The target is a hemerythrin-like domain-containing protein from Nitrosomonadales.

Target sequence: MESGMEQWTWNKSMSVGNAFLDADHRKLLGMIEEVESAMRAQDAATFSRTLKTFENAVRIHFRNEELIALTIGHPFEQHKEEHQYVLNELQQMEAELIDMHGRWSESASTHYFIFLSSWASEHIREDDMLMKLELQSRPYDFKPDNLASP

Starting minibinder: MLSKEEKEEKKKKRREWRKRRFRFILFLLKKVLKFAGNGEKESEYRYYKKGFIIVLKEYLASA

Folding the sequences together gives this model.
């Protein structure tokens, strides 16, 4: 039994003060759980499907963050660089692990388990929280015109 | 028997793989140092240290 399942449940302390970003975070945490579950089960078909769905949701979420940050005047150059790193890692995770068909080496699986848990800790719980002060002065459902759903 | 183009592509993929692993090893080291000596974060320290050792050992063996 894996105690890390509690780490993937969204709670109010994770709120960044924006309904659309909070909803993105809830979906992304659930998708991380699905990817990790497929990796542990060595279920290559589920892994491939859930990882692709997760990557697409991450791209949409990053676009929404950038739109919101631009609209509220929050600096985002460092965020943009971290976004590119995360997307590259997800692409490499796909390329490296899918061809192994569930026979993942200890080093490869360790890399990507830690990557996913670190992403959740740094991005959702820390990086996006930096916008909270600017977002708190706006309605919770503040929405720039171009927001998309993951 | 691999063609010349296939050998060059495999070499390029290995170099890029090694670069990514090295960057990740540095990330793990940063995490280990961040949590070292912090009793409230002992589980994070152990988690990153274990990962650092595993990934570093395979990286060094792949040289």
């Amino acid at each position: 039994m894996e105690s890390g399942m509690e780490q993937w449940t969204w709670n109010k302390s994770m709120s960044v003060g924006n309904a659309f970003l909070d909803a993105d975070h809830r979906k992304l945490l659930g998708m991380i759980e699905e990817v990790e579950s497929a990796m542990r089960a060595q279920d290559a078909a589920t892994f491939s499907r859930t990882l692709k769905t997760f990557e697409n949701a991450v791209r949409i979420h990053f676009r929404n963050e950038e739109l919101i940050a631009l609209t509220i005047g929050h600096p985002f150059e460092q965020h943009k660089e971290e976004h590119q790193y995360v997307l590259n890692e997800l692409q490499q995770m796909e390329a490296e692990l899918i061809d192994m068909h569930g026979r993942w080496s200890e080093s490869a699986s360790t890399h990507y388990f830690i990557f996913l848990s670190s992403w959740a800790s740094e991005h959702i719980r820390e990086d996006d929280m930096l916008m909270k002060l600017e977002l708190q002065s706006r309605p919770y459902d503040f929405k720039p015109d171009n927001l998309a759903s993951p | 028997m691999l063609s010349k183009e296939e050998k060059e592509e495999k070499k390029k993929k290995r170099r890029e793989w090694r670069k990514r692993r090295f960057r990740f090893i540095l990330f793990l080291l940063k995490k280990v140092l961040k949590f070292a000596g912090n009793g409230e974060k002992e589980s994070e320290y152990r988690y990153y240290k274990k990962g650092f050792i595993i990934v570093l050992k395979e990286y060094l063996a792949s040289a």

Every structure and outcome here is computed rather than measured, with each edit's effect inferred from a predicted complex.

## Glu42 and Tyr47

What happens when the binder's second helix takes two edits, glutamate 42 to proline and tyrosine 47 to phenylalanine? Predicted affinity decreases sharply, and the mutant cannot be placed reliably on the target. Glu42 had no lasting contact, while Tyr47 rested against the target's Ile114 and hydrogen-bonded to its Ser117. Proline can disrupt a helix and phenylalanine lacks tyrosine's hydroxyl, so either edit could be responsible. The starting design remains the current lead.

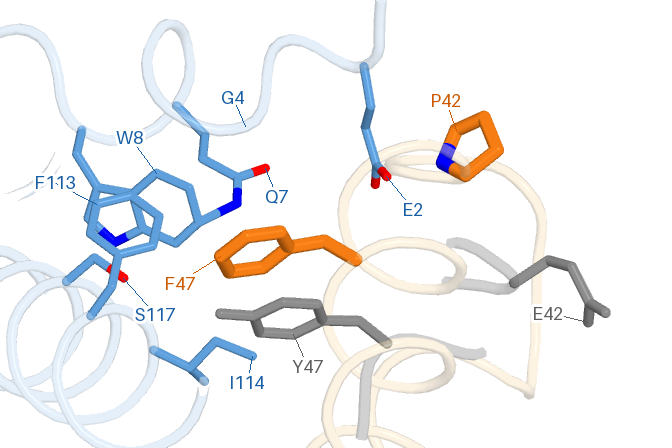
Tyrosine 47 to phenylalanine and glutamate 42 to proline, with old side chains gray, new ones orange and target residues, including Trp8, Ile114 and Ser117, blue. Dashes in these pictures mark polar contacts in a single prediction; only those that persist from model to model count as bonds in the text.

## Trp17

How does tryptophan 17 to arginine, in the first helix, fare? Predicted affinity increases, and this mutant becomes the current lead. Trp17 hydrogen-bonded to the target's Glu96. Arginine lies against that glutamate and forms a salt bridge with nearby Asp99, so its positive charge plausibly suits this acidic patch. Elsewhere, binder Glu58 gains a hydrogen bond to target Ser105, while binder Phe27 and Ile54 lose touch with target Ser118 and Ser107, respectively.

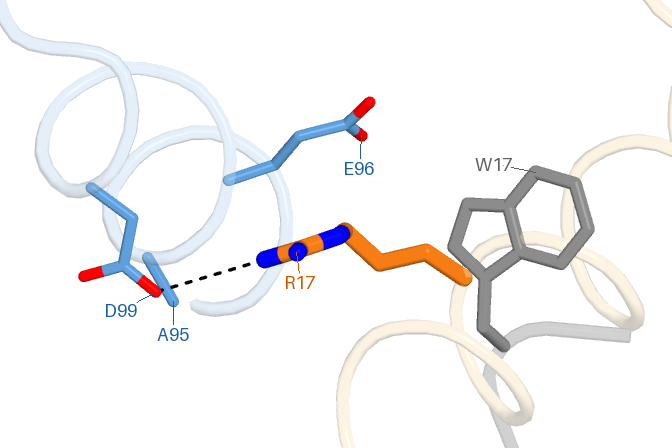
Tryptophan 17 to arginine, beside target Ala95, Glu96 and Asp99.

## Tyr47

What does tyrosine 47 to phenylalanine do alone? Predicted affinity is essentially unchanged, so the current lead keeps its tyrosine. The ring gives up the hydrogen bond to target Ser117 but nestles among Trp8, Phe113 and Ile114, apparently an even trade. This points to proline as the likelier problem in the first mutant, although that one also carried Trp17.

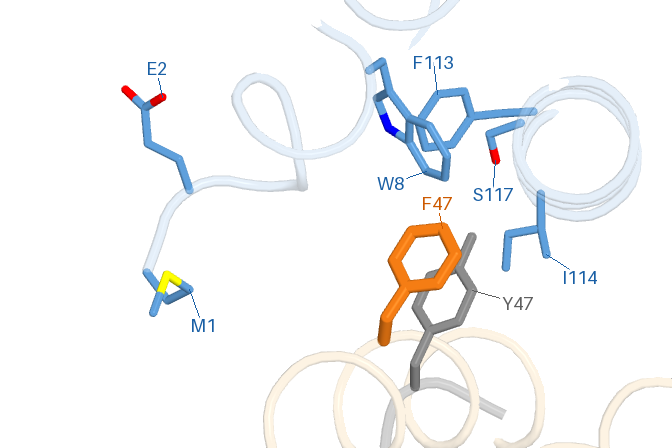
Tyrosine 47 to phenylalanine, among target Trp8, Phe113, Ile114 and Ser117.

## Arg21

What follows from changing arginine 21 to phenylalanine in the first helix? Predicted affinity falls steeply, and no dependable binding arrangement emerges. Arg21 formed a salt bridge with the target's Glu96, leaned on its Ala108 and hydrogen-bonded to its His111. A phenyl ring offers neither a charge nor a hydrogen-bond donor, which probably explains the loss.

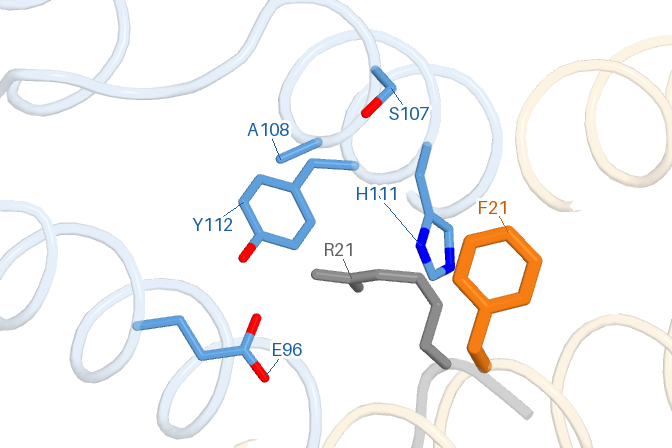
Arginine 21 to phenylalanine, near target Glu96, Ala108 and His111.

## Lys13

Does changing lysine 13 to alanine matter? Predicted affinity stays about level, and the edit is not carried forward. This first-helix lysine only grazed the target's Asp99, and alanine makes no consistent contact. So marginal an interaction seems to contribute little to the current lead, even between opposite charges.

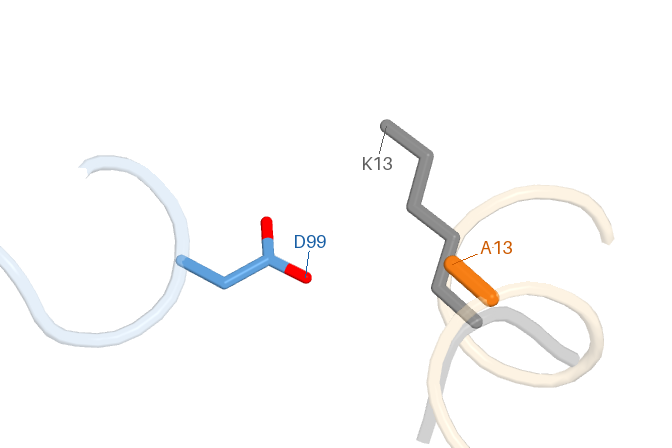
Lysine 13 to alanine, with target Asp99.

## Glu58

What is the effect of a charge reversal in the second helix, glutamate 58 to lysine? It brings a large decrease in predicted affinity. Glu58 sat against target Ser107 and hydrogen-bonded to Ser105, Ser107 and the Ser107 backbone. A carboxylate accepts hydrogen bonds from hydroxyls and backbone amides, whereas lysine's charged tip only donates them. That mismatch may be why the mutant finds no convincing position on the target.

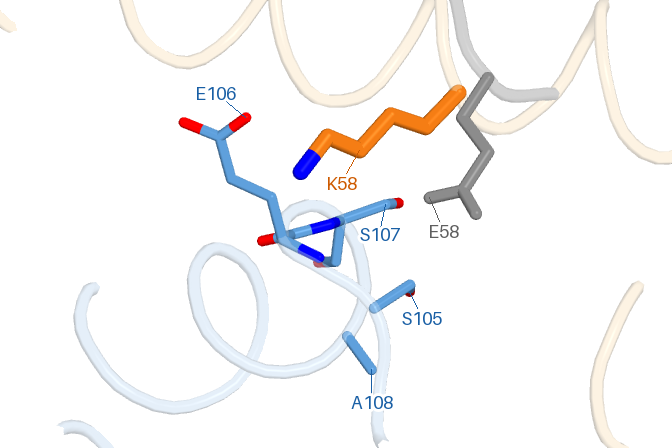
Glutamate 58 to lysine, overlaid on the earlier design's pose near target Ser105 and Ser107.

## Phe24 and Tyr47

What about phenylalanine 24 to threonine together with tyrosine 47 to asparagine? Predicted affinity drops heavily, leaving the structure of the complex uncertain. Phe24, in the first helix, lay against target His111 and Ile114, and binder Tyr47 reached that same isoleucine from the second helix. Small polar side chains would probably cover this hydrophobic surface poorly, though the pair does not reveal which edit costs more.

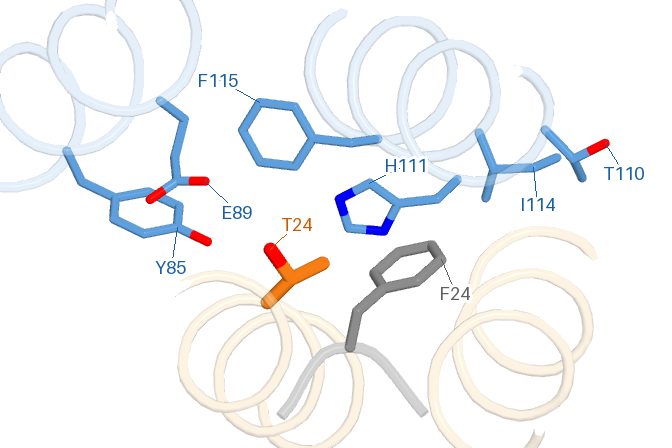
Phenylalanine 24 to threonine, with target residues including His111, Ile114 and Phe115.

## Tyr47 and Val55

How does the second helix respond to tyrosine 47 to glycine plus valine 55 to histidine? Predicted affinity decreases greatly, with no trustworthy model of the bound mutant. Glycine removes the side chain that met target Ile114 and Ser117, and it tends to loosen helices. Histidine puts a larger polar ring where valine touched target Thr110. Either change could account for the result.

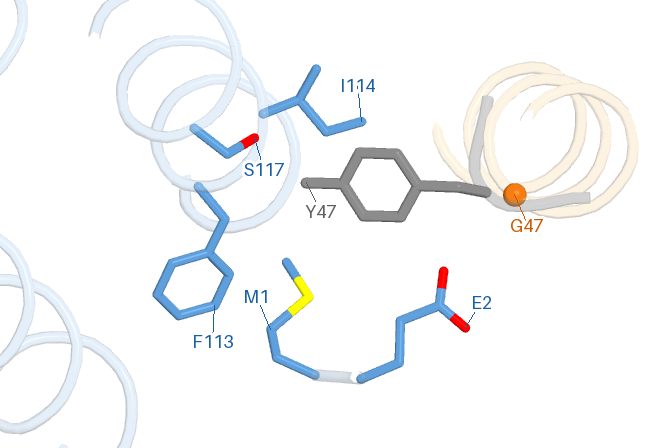
Tyrosine 47 to glycine, overlaid on the earlier design's pose beside target Phe113, Ile114 and Ser117.

## Arg17 and Tyr47

What comes of pairing arginine 17 to tyrosine with tyrosine 47 to phenylalanine? Predicted affinity increases, and both edits enter the current lead. Position 17 loses its salt bridge to target Asp99, but the tyrosine lies across Glu96 and Met100 and hydrogen-bonds to Ser105. Phe47 again exchanges the bond to target Ser117 for a seat among Trp8, Phe113 and Ile114. Binder Lys13 now rests on target Asp99, and binder Arg20 gains a hydrogen bond to target Gln92.

Since Phe47 alone made no clear difference, Tyr17 probably drives the gain, perhaps by combining a broad ring with a well-placed hydroxyl. Whether it needs Phe47 to do so is untested.

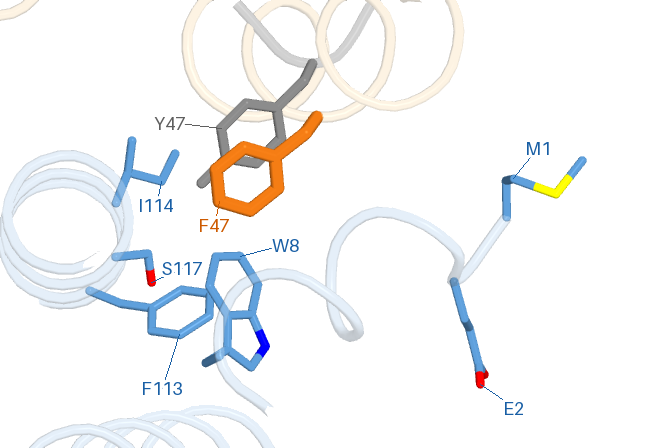
Tyrosine 47 to phenylalanine, next to target Trp8, Phe113, Ile114 and Ser117.

## Arg21 again

Where does arginine 21 to proline take the design? Predicted affinity ends up far below that of the current lead, and the binder's placement becomes unreliable. Proline cannot reproduce arginine's polar contacts with target Glu96 and His111. It may also bend the first helix, though the phenylalanine mutant suggests that losing arginine is costly enough.

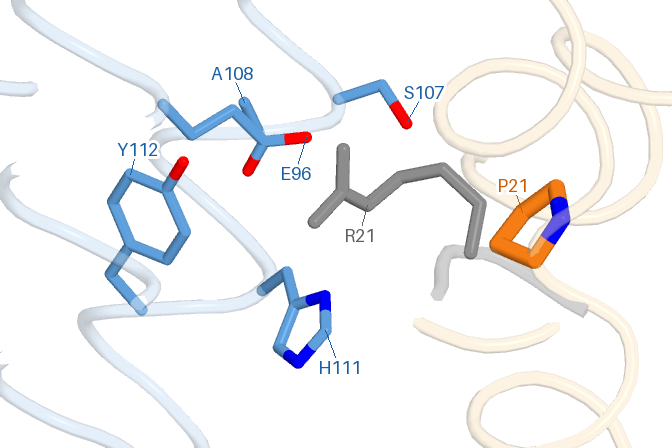
Arginine 21 to proline, overlaid on the earlier design's pose near target Glu96, Ala108 and His111.

## Arg21 and Arg46

And arginine 21 to alanine, combined with arginine 46 to histidine? The decrease in predicted affinity is large. Ala21 merely brushes target His111, with no hold on Glu96 or Ala108. The binder shifts, and its Tyr17 leaves target Met100 and Ser105. Position 46, in the second helix, has no persistent contact before or after, making position 21 the likelier cause.

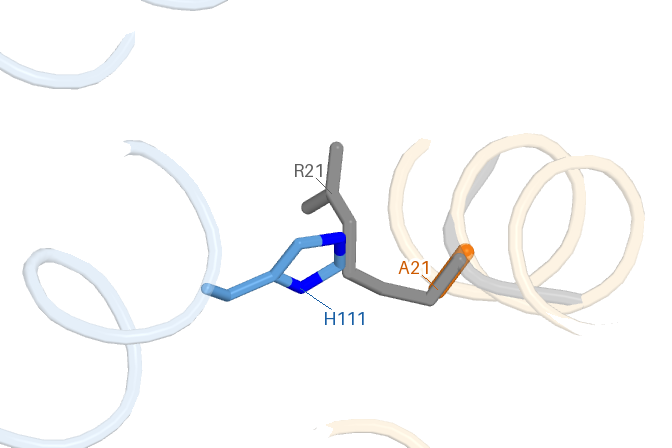
Arginine 21 to alanine beside target His111, with the old binder superimposed on the new pose.

## Tyr48

What does tyrosine 48 to glutamine do in the second helix? Predicted affinity decreases steeply. Tyr48 pressed against target Ile114 and Ser118 and hydrogen-bonded to the serine. Glutamine keeps the serine contacts and even bonds to its backbone, but leaves Ile114. The binder also moves, breaking the salt bridge from its Arg21 to target Glu96. An extra hydrogen bond apparently cannot replace the ring's hydrophobic contact.

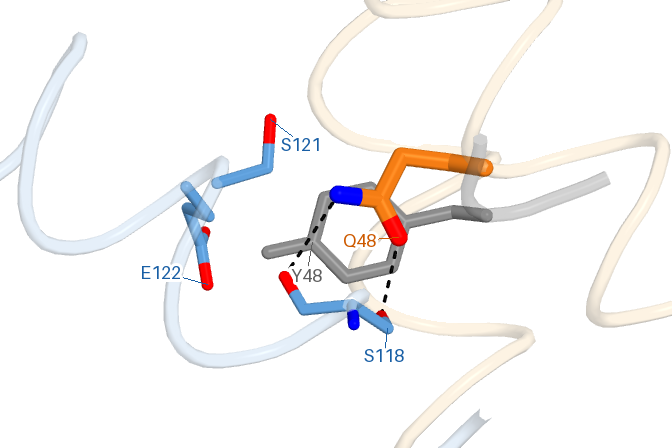
Tyrosine 48 to glutamine near target Ser118, Ser121 and Glu122, with the old binder superimposed on the new pose.

## Phe24 and Ile54

How do phenylalanine 24 to methionine and isoleucine 54 to valine fare together? Predicted affinity goes down. Met24 still meets target His111 but trades Ile114 for Phe115. In the second helix, Val54 keeps isoleucine's contacts with target Glu106 and Thr110. Binder Tyr17 also slips off target Met100. Both edits preserve hydrophobic character, so shape may be the issue, but this mutant cannot separate their effects.

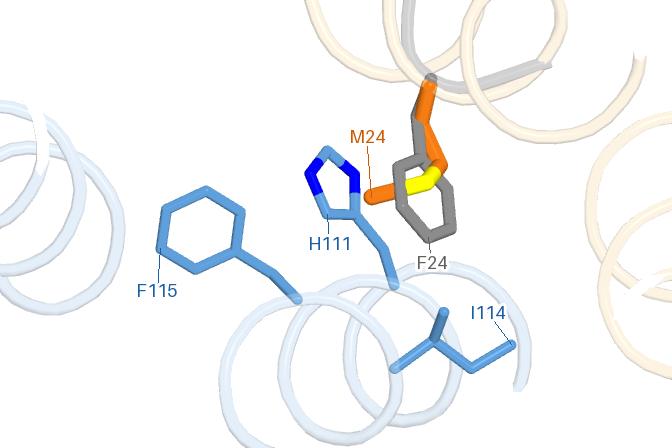
Phenylalanine 24 to methionine, with target His111, Ile114 and Phe115.

## Tyr17 and Tyr48

What happens with tyrosine 17 to histidine alongside tyrosine 48 to glutamine? Predicted affinity decreases. His17 maintains none of tyrosine's contacts with target Glu96, Met100 and Ser105, while Gln48 again holds target Ser118 without Ile114, and the binder changes position. The decrease is smaller than with Gln48 alone, a difference the contacts do not explain.

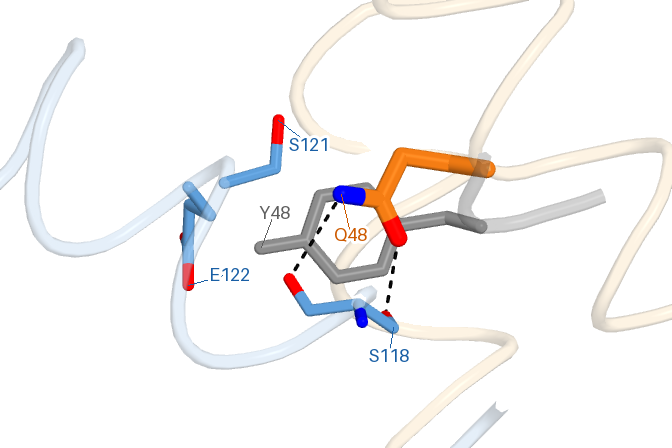
Tyrosine 48 to glutamine beside target Ser118, Ser121 and Glu122, with the old binder overlaid on the new pose.

## Phe24

What does phenylalanine 24 to methionine do by itself? Predicted affinity is lower than the current lead's. Methionine once more keeps target His111 and swaps Ile114 for Phe115, so the valine edit is not needed for a loss. A flat, rigid ring probably fits across His111 and Ile114 better than a flexible chain does.

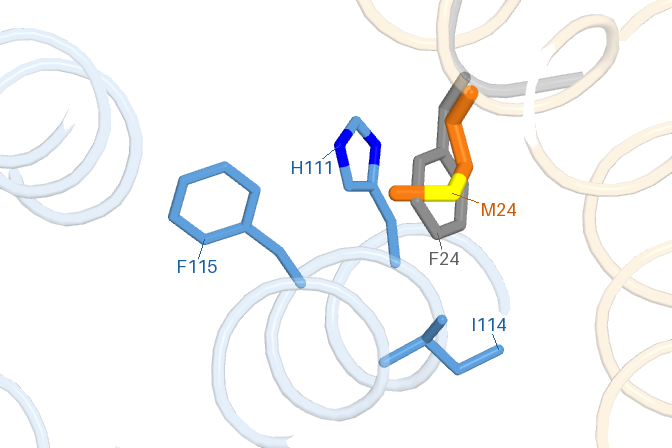
Phenylalanine 24 to methionine, near target His111, Ile114 and Phe115.

## Arg21 revisited

How does arginine 21 to isoleucine compare? Predicted affinity falls a long way. Isoleucine touches target His111 but cannot hydrogen-bond to it or pair with Glu96. The binder shifts, bringing its Arg20 and Arg23 to target Glu89 and Tyr85, while its Tyr17 loses target Met100 and Ser105. Every replacement tried at position 21 lacks arginine's charge and side-chain donors, the simplest explanation for their shared result.

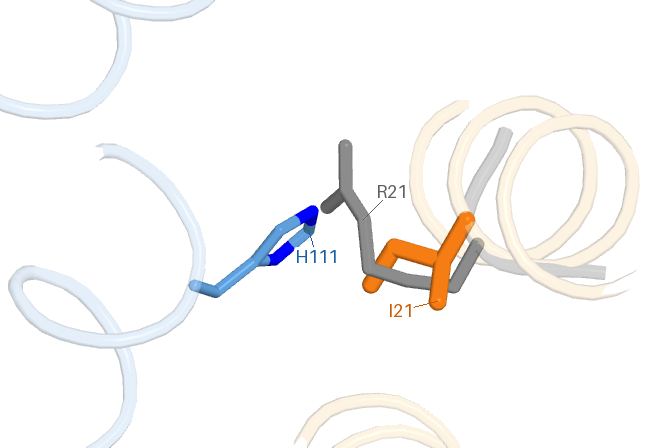
Arginine 21 to isoleucine beside target His111, with the old binder superimposed on the new pose.

## Arg20 and Tyr48

What is the result of arginine 20 to serine with tyrosine 48 to alanine? Predicted affinity plunges, and no clear bound arrangement remains. From the first helix, Arg20 formed a salt bridge with the target's Glu96, hydrogen-bonded to its Gln92 and lay against its His111. Serine is uncharged and probably too short to do the same, while Ala48 lacks the ring that covered target Ile114 and Ser118. Each edit's share is unknown.

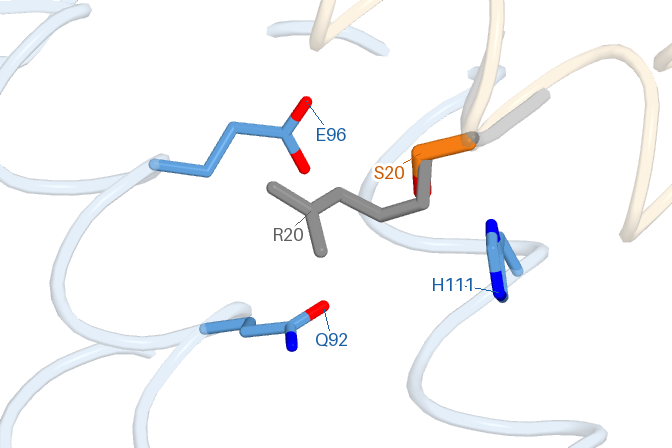
Arginine 20 to serine, overlaid on the earlier design's pose near target Gln92, Glu96 and His111.

## Phe47 and Glu58

What about phenylalanine 47 to isoleucine with glutamate 58 to glutamine? Predicted affinity decreases sharply. Ile47 leaves the target's Trp8, Phe113 and Ile114 and only skims its Gln7, Ser118 and Ser121 as the binder moves. Gln58 stays against target Ser107 but loses the hydrogen bond. Both sites give something up, so neither edit can be singled out.

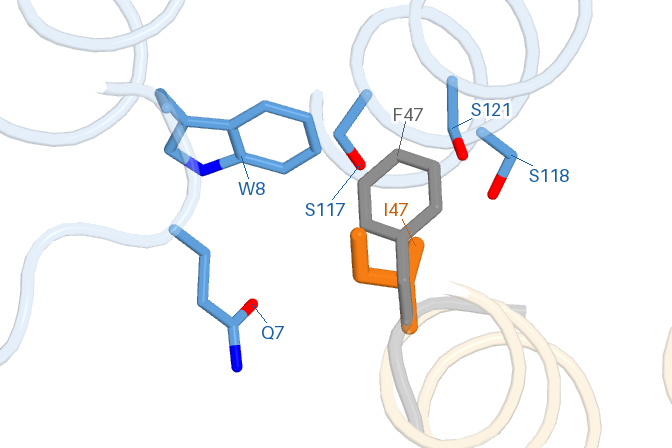
Phenylalanine 47 to isoleucine near target Gln7, Trp8, Ser118 and Ser121, with the old binder superimposed on the new pose.

## What the target wants

The best design overall carries tryptophan 17 to tyrosine, reached by way of arginine, and tyrosine 47 to phenylalanine. Its predicted affinity is far higher than the starting design's, and its interface is modelled with confidence.

Final sequence: MLSKEEKEEKKKKRREYRKRRFRFILFLLKKVLKFAGNGEKESEYRFYKKGFIIVLKEYLASA

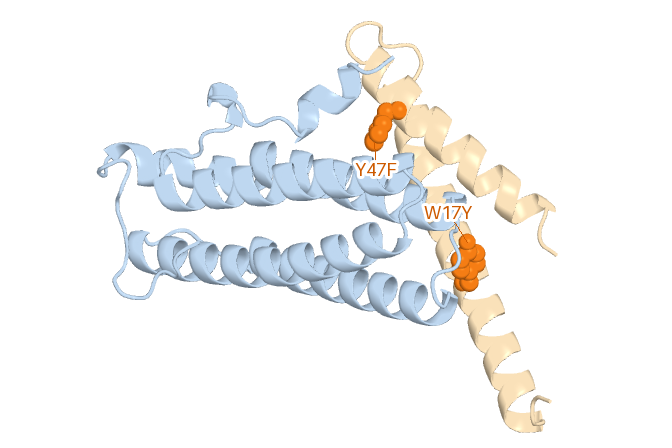
The final complex, with the target pale blue, the binder pale orange and its edited side chains, Tyr17 and Phe47, as orange spheres.

On the binder's first helix, the predictions favor long, positive side chains facing target Glu96 and His111. Arg21 is the clearest case, while Arg20 makes similar contacts but was changed only in a pair. At position 17, tyrosine does best of the residues tried, reaching target Met100 and Ser105.

Around target Ile114, the predictions favor aromatic rings: Phe24, Tyr48 and either phenylalanine or tyrosine at position 47. They also favor glutamate at binder position 58, as a hydrogen-bond acceptor for target Ser107.

They argue against replacing Arg21 with a nonpolar residue, reversing the charge at position 58, exchanging the interface rings for small or flexible side chains and, probably, putting proline in either helix.